Nanobody substitutions against a putative pterin-4-alpha-carbinolamine dehydratase

The target was a putative pterin-4-alpha-carbinolamine dehydratase from Pseudomonadota.

Target sequence: MSEDLASQTCTPCRGGVPPLTPDEAEALLPQAPGWDLVDGATRLERRFSFANFAEALAFVDRVGQLAEEQGHHPEISFGWGHATVSWRTKKIKGLHRNDFIMAVRSGELVG

Starting nanobody, numbered sequentially along the chain: QVQLQESGGGLVQAGGSLRLSCKASGITFSKYFTTWYRQAPGKERELVALIGTFGLAHTVDSVKGRFTISRDNVQNTVYLEMNNLKPEDTAVYYCNALDLLTNENYWGQGTQVTVSS

Predicted structure:
């Protein structure tokens, strides 16, 4: 049985942990449909589309609440009809399993 | 038990101002996505303004520059400041609180705003 990222929670990331290698990140990517590996596999990014500004802001707010709950925070840009969410772990200057957990879970907040 | 109570409506002359209040019990507004809607007779209910849990506010184009939404966390109250009112602003105004985790909506009973020409 494969472990489902959507059902997992973030764990504290120690600064001495190496980031996921590009190969390791690529192996996890199929579990995060709609997300792209960018900047040499150091960041996850996904653009979301909405009918208007209110829907985009409600989504951004949902992602923010998840981020506060899990203690792991994204970079977000949004405007009329769109939002782009970016995950990475700054203290290791790359990707951690937490970034994939948050990508999957934040992607499921599209309502 | 969640209850939202709107107040501050009434009859006002065109060009005038009103301040609507929505006071909550049973929830803390700072944890809810809060929206003012309005419904004119024979029309569908429409969004007017919203404020997110982090305090980001937005008003729709038809009231941009005239209406302002705000939240007072001490009083547990959300406000709609309405300036330069027009007859087309005449409607029942409703406060809505959305629980972003459960997607449950809580509604107030509405307050009538009537703008005379």
């Amino acid at each position: 049985m494969s472990e489902d990222l959507a059902s997992q929670t973030c764990t504290p990331c120690r600064g001495g942990v190496p980031p996921l290698t590009p190969d390791e990140a690529e192996a996890l990517l199929p579990q995060a449909p709609g997300w792209d590996l960018v900047d040499g596999a150091t960041r996850l990014e996904r653009r979301f589309s909405f009918a208007n500004f209110a829907e985009a802001l409600a989504f951004v707010d949902r992602v923010g609440q998840l981020a506060e709950e899990q203690g792991h925070h994204p970079e977000i840009s949004f405007g009329w009809g769109h939002a782009t969410v970016s995950w990475r772990t700054k203290k290791i200057k790359g990707l951690h399993r937490n970034d994939f957990i948050m990508a999957v879970r934040s992607g499921e907040l599209v309502g | 038990q969640v209850q939202l109570q709107e107040s501050g409506g009434g009859l006002v002359q065109a060009g005038g101002s009103l301040r609507l209040s929505c006071k909550a019990s049973g929830i803390t507004f700072s944890k809810y996505f809060t929206t003012w809607y309005r419904q004119a007779p024979g029309k569908e209910r429409e969004l007017v303004a919203l404020i997110g849990t982090f305090g980001l506010a937005h008003t729709v184009d038809s009231v941009k520059g005239r209406f302002t939404i705000s939240r007072d966390n001490v009083q547990n109250t959300v406000y709609l400041e309405m300036n330069n009112l027009k007859p087309e602003d005449t409607a029942v105004y409703y406060c809505n609180a959305l629980d972003l985790l459960t997607n449950e909506n809580y509604w107030g009973q509405g307050t009538q705003v009537t703008v005379s020409s």

All structures and binding effects described here were predicted by computation, and none was measured.

The first candidate carried H58→Y in the nanobody's CDR2, and its predicted binding was stronger. Both rings lay against the target's F53, but the larger tyrosine probably made a better aromatic partner. Binder L100 also gained a backbone hydrogen bond to target R62. This candidate became the parent.

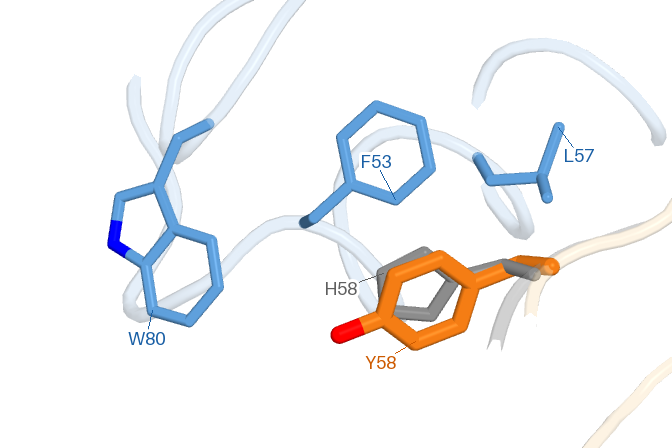
H58→Y near target F53, L57 and W80, with the old side chain gray, the new one orange and target residues blue. Dashes in these pictures mark polar contacts in a single prediction; some don't hold up in repeat predictions, and the text doesn't count them.

With F33→A in CDR1, T53→Y in CDR2 and L100→E in CDR3, computed binding went down. Alanine lost the phenylalanine's contacts with target L57, A58 and D61. Tyrosine kept the backbone hydrogen bond to D61 but lost threonine's side-chain bond, and glutamate put a negative charge beside that same aspartate. Any of these could have contributed, and the parent stayed.

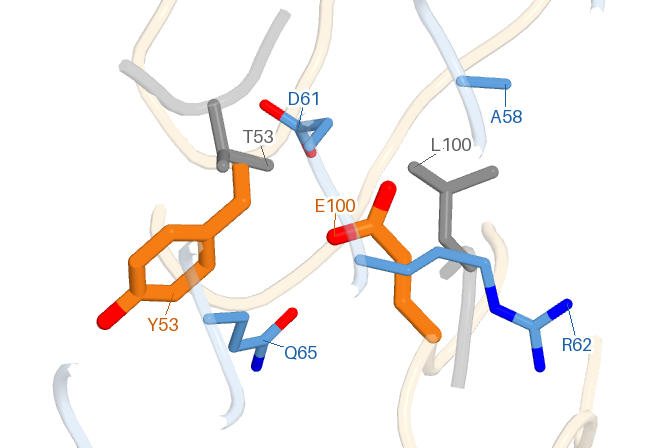
L100→E and T53→Y with target A58, D61, R62 and Q65.

The combination of L56→V, Y58→Q and L100→R was predicted to bind much worse, leaving no reliable model of the complex. In the parent, binder L56 touched target L57 and F78, while binder Y58 met target F53. Shortening one and making the other nonaromatic may have weakened this hydrophobic patch, though the arginine, near target R62, could also have been responsible.

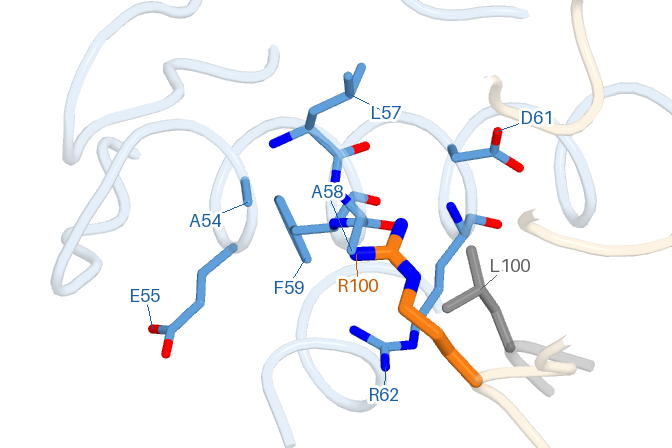
L100→R laid onto the parent's pose, with target A54, L57, A58, D61 and R62 among the residues drawn.

L100→P alone was predicted to diminish binding sharply, and the nanobody could not be placed with confidence. The leucine had rested on target A58, D61 and R62, with a backbone hydrogen bond to R62. Proline has less reach and restricts the backbone, so it plausibly disturbed the fit of CDR3.

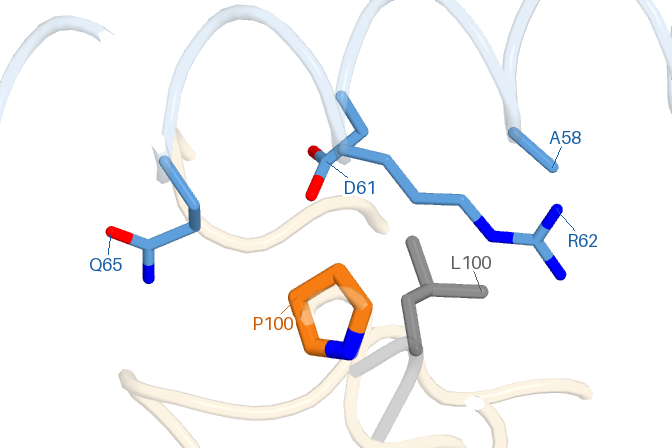
L100→P with target A58, D61, R62 and Q65.

Predicted binding was also far weaker with F33→L, F54→L and L56→I, which gave no dependable pose. Binder F54 had spread across target D61, G64, Q65 and E68, while F33 and L56 both reached target L57. All three replacements stayed hydrophobic, which suggests that shape mattered somewhere in this group.

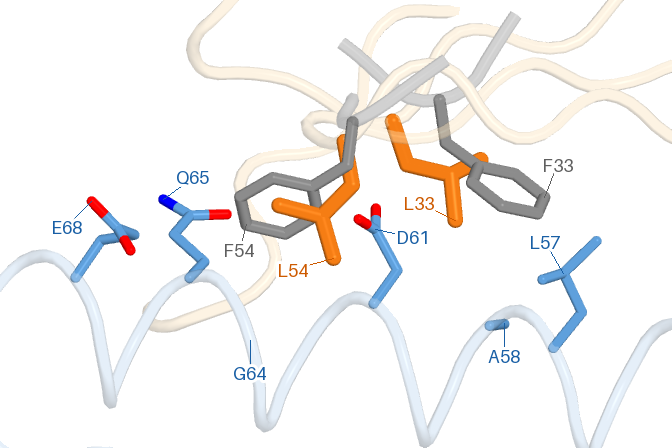
F54→L and F33→L with target L57, A58, D61, G64, Q65 and E68.

G52→A in CDR2 was predicted to boost binding. Glycine had only grazed target D61, whereas alanine sat against both L57 and D61, apparently filling a small gap. Binder F54 moved from target G64, Q65 and E68 toward L57, and binder T53 gained a hydrogen bond to target Q65. The alanine was carried forward in the new parent.

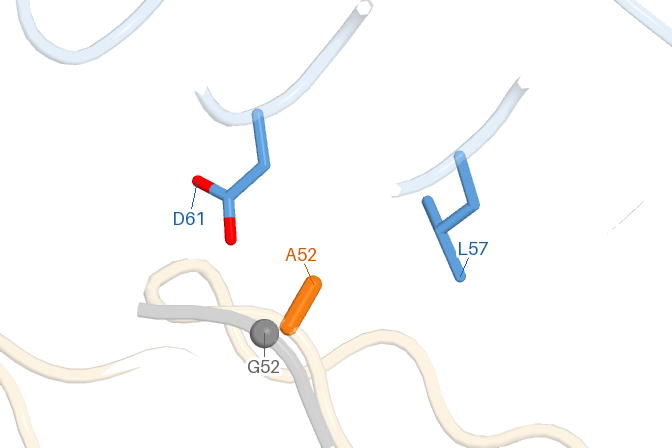
G52→A with target L57 and D61.

A candidate combining F29→L, F33→L and L100→P was computed to be highly unfavorable. Binder position 29 had no lasting target contact with either residue, and positions 33 and 52 both lost touch with target L57. Proline met target R62 and Q65 but gave up the D61 contact and the backbone hydrogen bond to R62. Given its earlier result alone, proline was the likeliest cause.

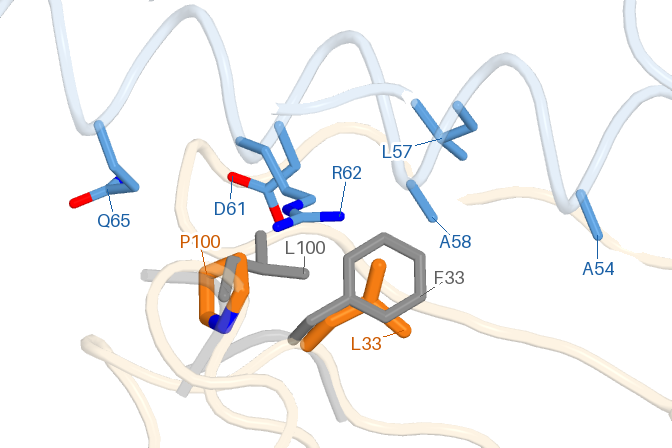
L100→P and F33→L with target A54, L57, A58, D61, R62 and Q65.

N103→W in CDR3 was predicted to bind worse. Tryptophan lay against target R62, which asparagine had hardly reached, but binder A52 lost contact with target D61 and binder L101 with target Q65. The bulky ring may have made its own contact at the expense of the fit elsewhere.

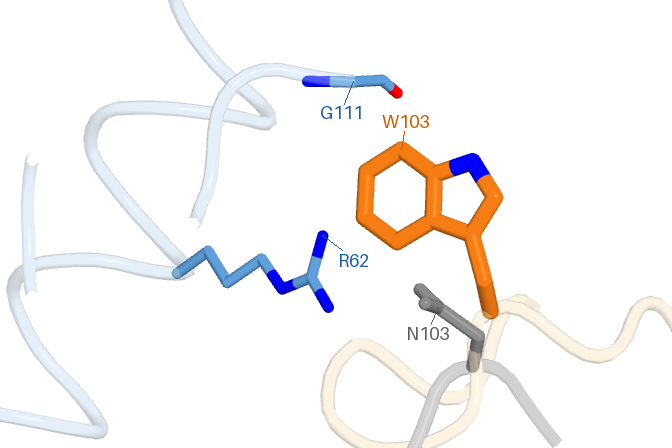
N103→W with target R62 and G111.

Computed binding went up with T53→S, L98→E and N103→R. Serine kept threonine's hydrogen bonds to target D61 and Q65. In CDR3, glutamate formed a salt bridge with target R62, which leucine had only brushed. The new arginine lay against R62 despite their like charges and hydrogen-bonded to the backbone of target G111. The salt bridge is an attractive explanation, but it was never tested alone. All three substitutions passed into the parent.

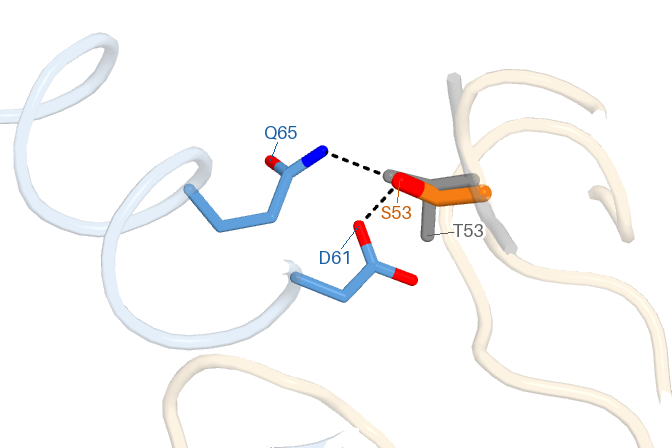
T53→S with target D61 and Q65.

The reversion A52→G made predicted binding much weaker. Position 52 lost its contact with target L57, and binder F54 slipped off L57 toward target G64. This mirrored the earlier gain and supported the idea that a single methyl group helped seat CDR2, through packing, a stiffer backbone or both.

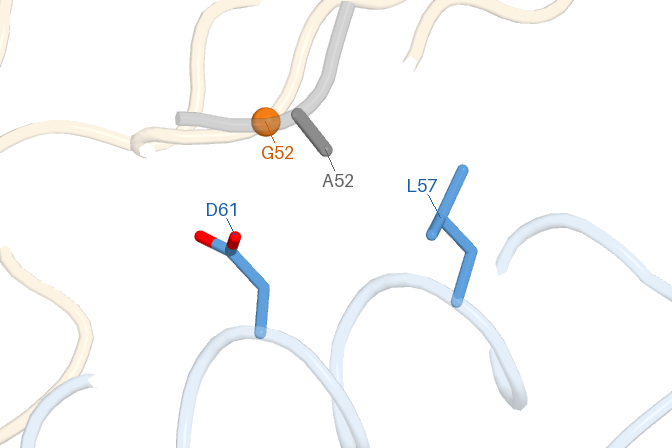
A52→G with target L57 and D61.

Together, F33→Y, F54→Y and R103→E were computed to be very unfavorable, and no convincing complex emerged. Both phenylalanines had touched target L57, where added hydroxyls might be hard to accommodate. Glutamate looked a natural partner for target R62, but it could not donate arginine's side-chain hydrogen bond to the G111 backbone. The separate effects remained unknown.

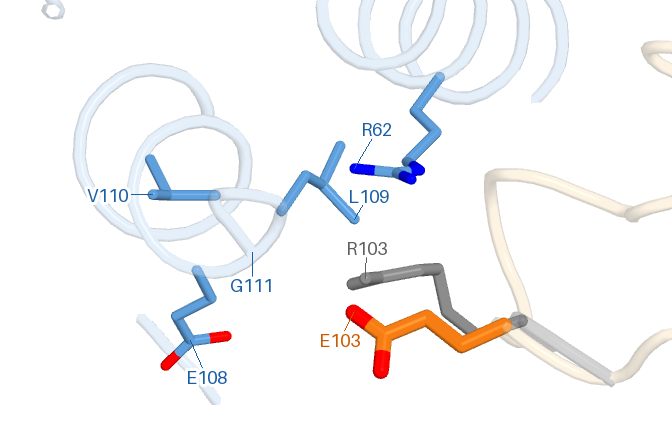
R103→E laid onto the parent's pose, with target R62 and E108 through G111.

The candidate with F54→E, Y58→T and E98→D was predicted to bind far worse, with its placement uncertain. It put an acid where binder F54 had met target L57 and D61, removed the ring that lay against target F53 and W80, and shortened the partner of target R62. Repulsion, lost packing and a stretched salt bridge were all plausible costs.

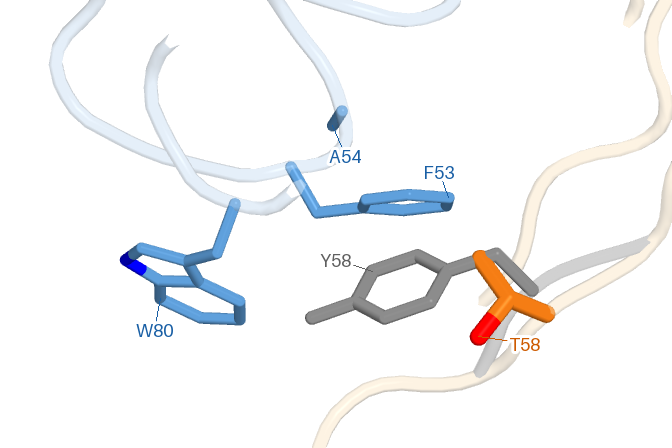
Y58→T laid onto the parent's pose, with target F53, A54 and W80.

S53→N, Y58→I and R103→Y sent computed binding steeply down and left no trustworthy pose. Asparagine may not have reproduced serine's hydrogen bonds to target D61 and Q65, isoleucine offered no ring to target F53 and W80, and tyrosine was unlikely to mimic arginine's bond to target G111. The parent was retained.

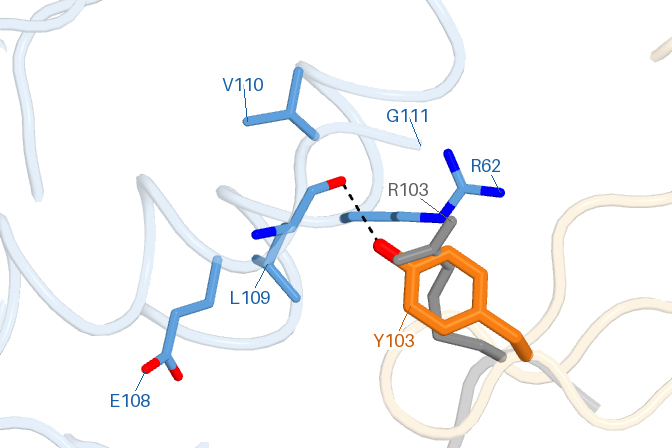
R103→Y with target R62 and E108 through G111.

L101→S in CDR3 left predicted binding essentially unchanged. Leucine had packed against target Q65, L66 and E69, while serine hydrogen-bonded to Q65 and E69. This largely polar stretch of helix seemed to accept either arrangement, and the parent kept its leucine.

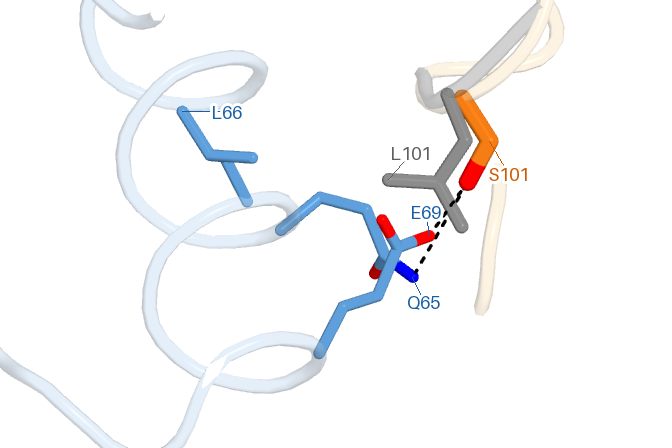
L101→S with target Q65, L66 and E69.

When F29→L and F33→L accompanied L101→S, the candidate was predicted to bind better, and it became the parent. Serine again bonded to target Q65 and E69, and binder L29 made no persistent target contact. Binder L33 kept target A58 but gave up L57 and D61. Meanwhile, binder L50 gained target L57, binder F54 gained target V60, and binder L56 traded target F53 for F78.

Since the serine alone had been neutral, the CDR1 pair probably helped, perhaps by letting CDR2 settle differently. The earlier losses involving these leucines therefore may have come from the substitutions beside them.

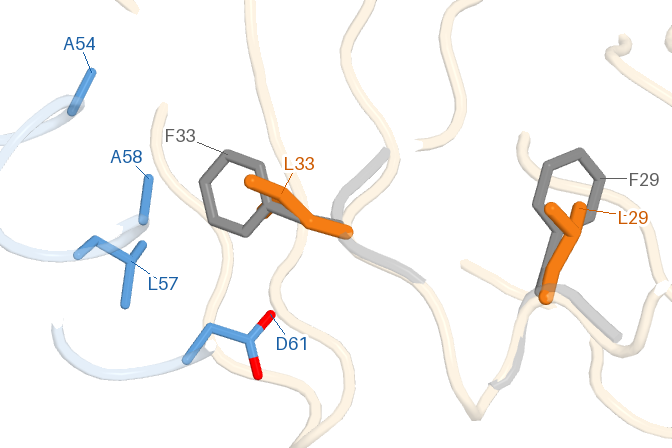
F33→L and F29→L with target A54, L57, A58 and D61.

Predicted binding was far weaker for S53→D, F54→Y and S101→N, with no well-defined pose. Aspartate placed a negative charge where serine had bonded to target D61, a likely repulsion. Tyrosine added a polar group to a ring that had lain on target L57 and V60, and asparagine altered the reach toward target Q65 and E69. None could be singled out.

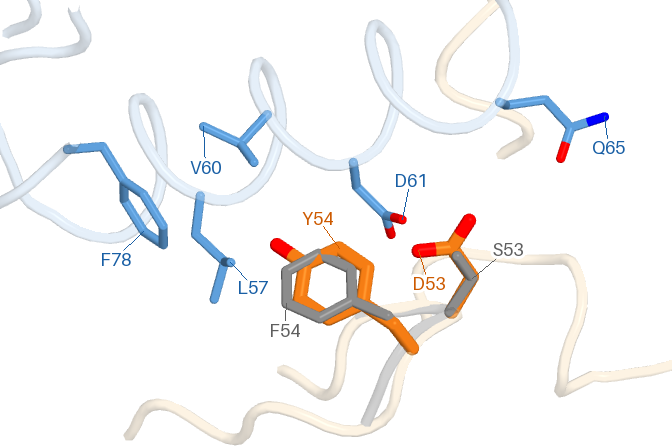
F54→Y and S53→D laid onto the parent's pose, with target L57, V60, D61, Q65 and F78.

R103→V by itself was predicted to diminish binding greatly, and the modelled complex became unreliable. A short, branched valine could hardly replace arginine's packing along target R62 or its hydrogen bond to the G111 backbone. Arginine thus appeared valuable in this parent, despite the neighboring positive charge.

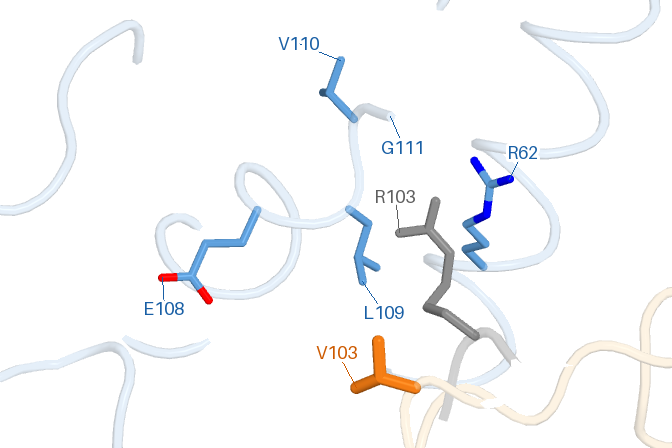
R103→V with target R62 and E108 through G111.

With Y58→N, L100→P and R103→H, computed binding fell heavily and no credible pose remained. The candidate removed the tyrosine from target F53, A54 and W80, replaced the leucine on target D61, R62 and Q65, and shortened the side chain that had reached target G111. The proline, already unfavorable alone, might have been enough to explain this.

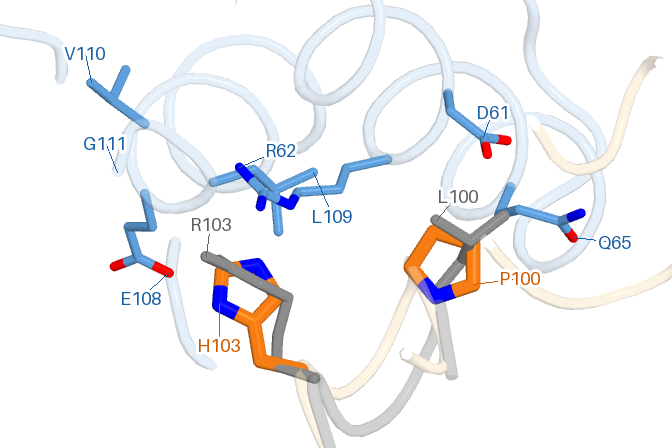
L100→P and R103→H with target D61, R62, Q65 and E108 through G111.

The best design overall carried F29→L, F33→L, G52→A, T53→S, H58→Y, L98→E, L101→S and N103→R. Its predicted binding was far stronger than that of the starting nanobody, and its interface was modelled with confidence.

Final nanobody: QVQLQESGGGLVQAGGSLRLSCKASGITLSKYLTTWYRQAPGKERELVALIASFGLAYTVDSVKGRFTISRDNVQNTVYLEMNNLKPEDTAVYYCNAEDLSTRENYWGQGTQVTVSS

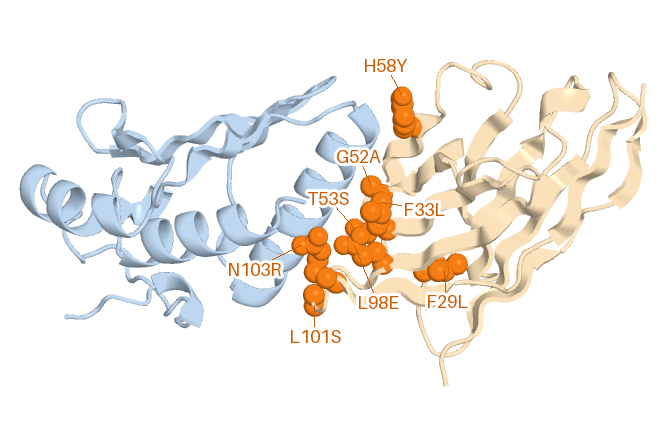
The whole final complex, with the target pale blue, the binder pale orange and the side chains that differ from the start as orange spheres.

The predictions favored a binder that covered the target's helical face from F53 to E69 with two kinds of chemistry. On the hydrophobic side, they favored tyrosine at binder 58 against target F53 and W80, and alanine over glycine at binder 52 against target L57. Binder L47, L50, F54 and L56 completed the cover over target A54, L57, V60 and F78, although none was varied alone. Leucine served at binder 33, against target A58, in company with leucine at 29.

On the polar side, the favored designs had a small hydroxyl residue at binder 53 for target D61, glutamate at 98 for target R62, leucine at 100 across both, and arginine at 103 reaching the target's G111 backbone. Binder 101 accepted leucine or serine. The clearest things to avoid were glycine at 52, proline at 100, and valine or tryptophan at 103. Acids beside target D61 and replacements for binder F54 or Y58 also fared poorly in the predictions, but only ever in combination with other substitutions.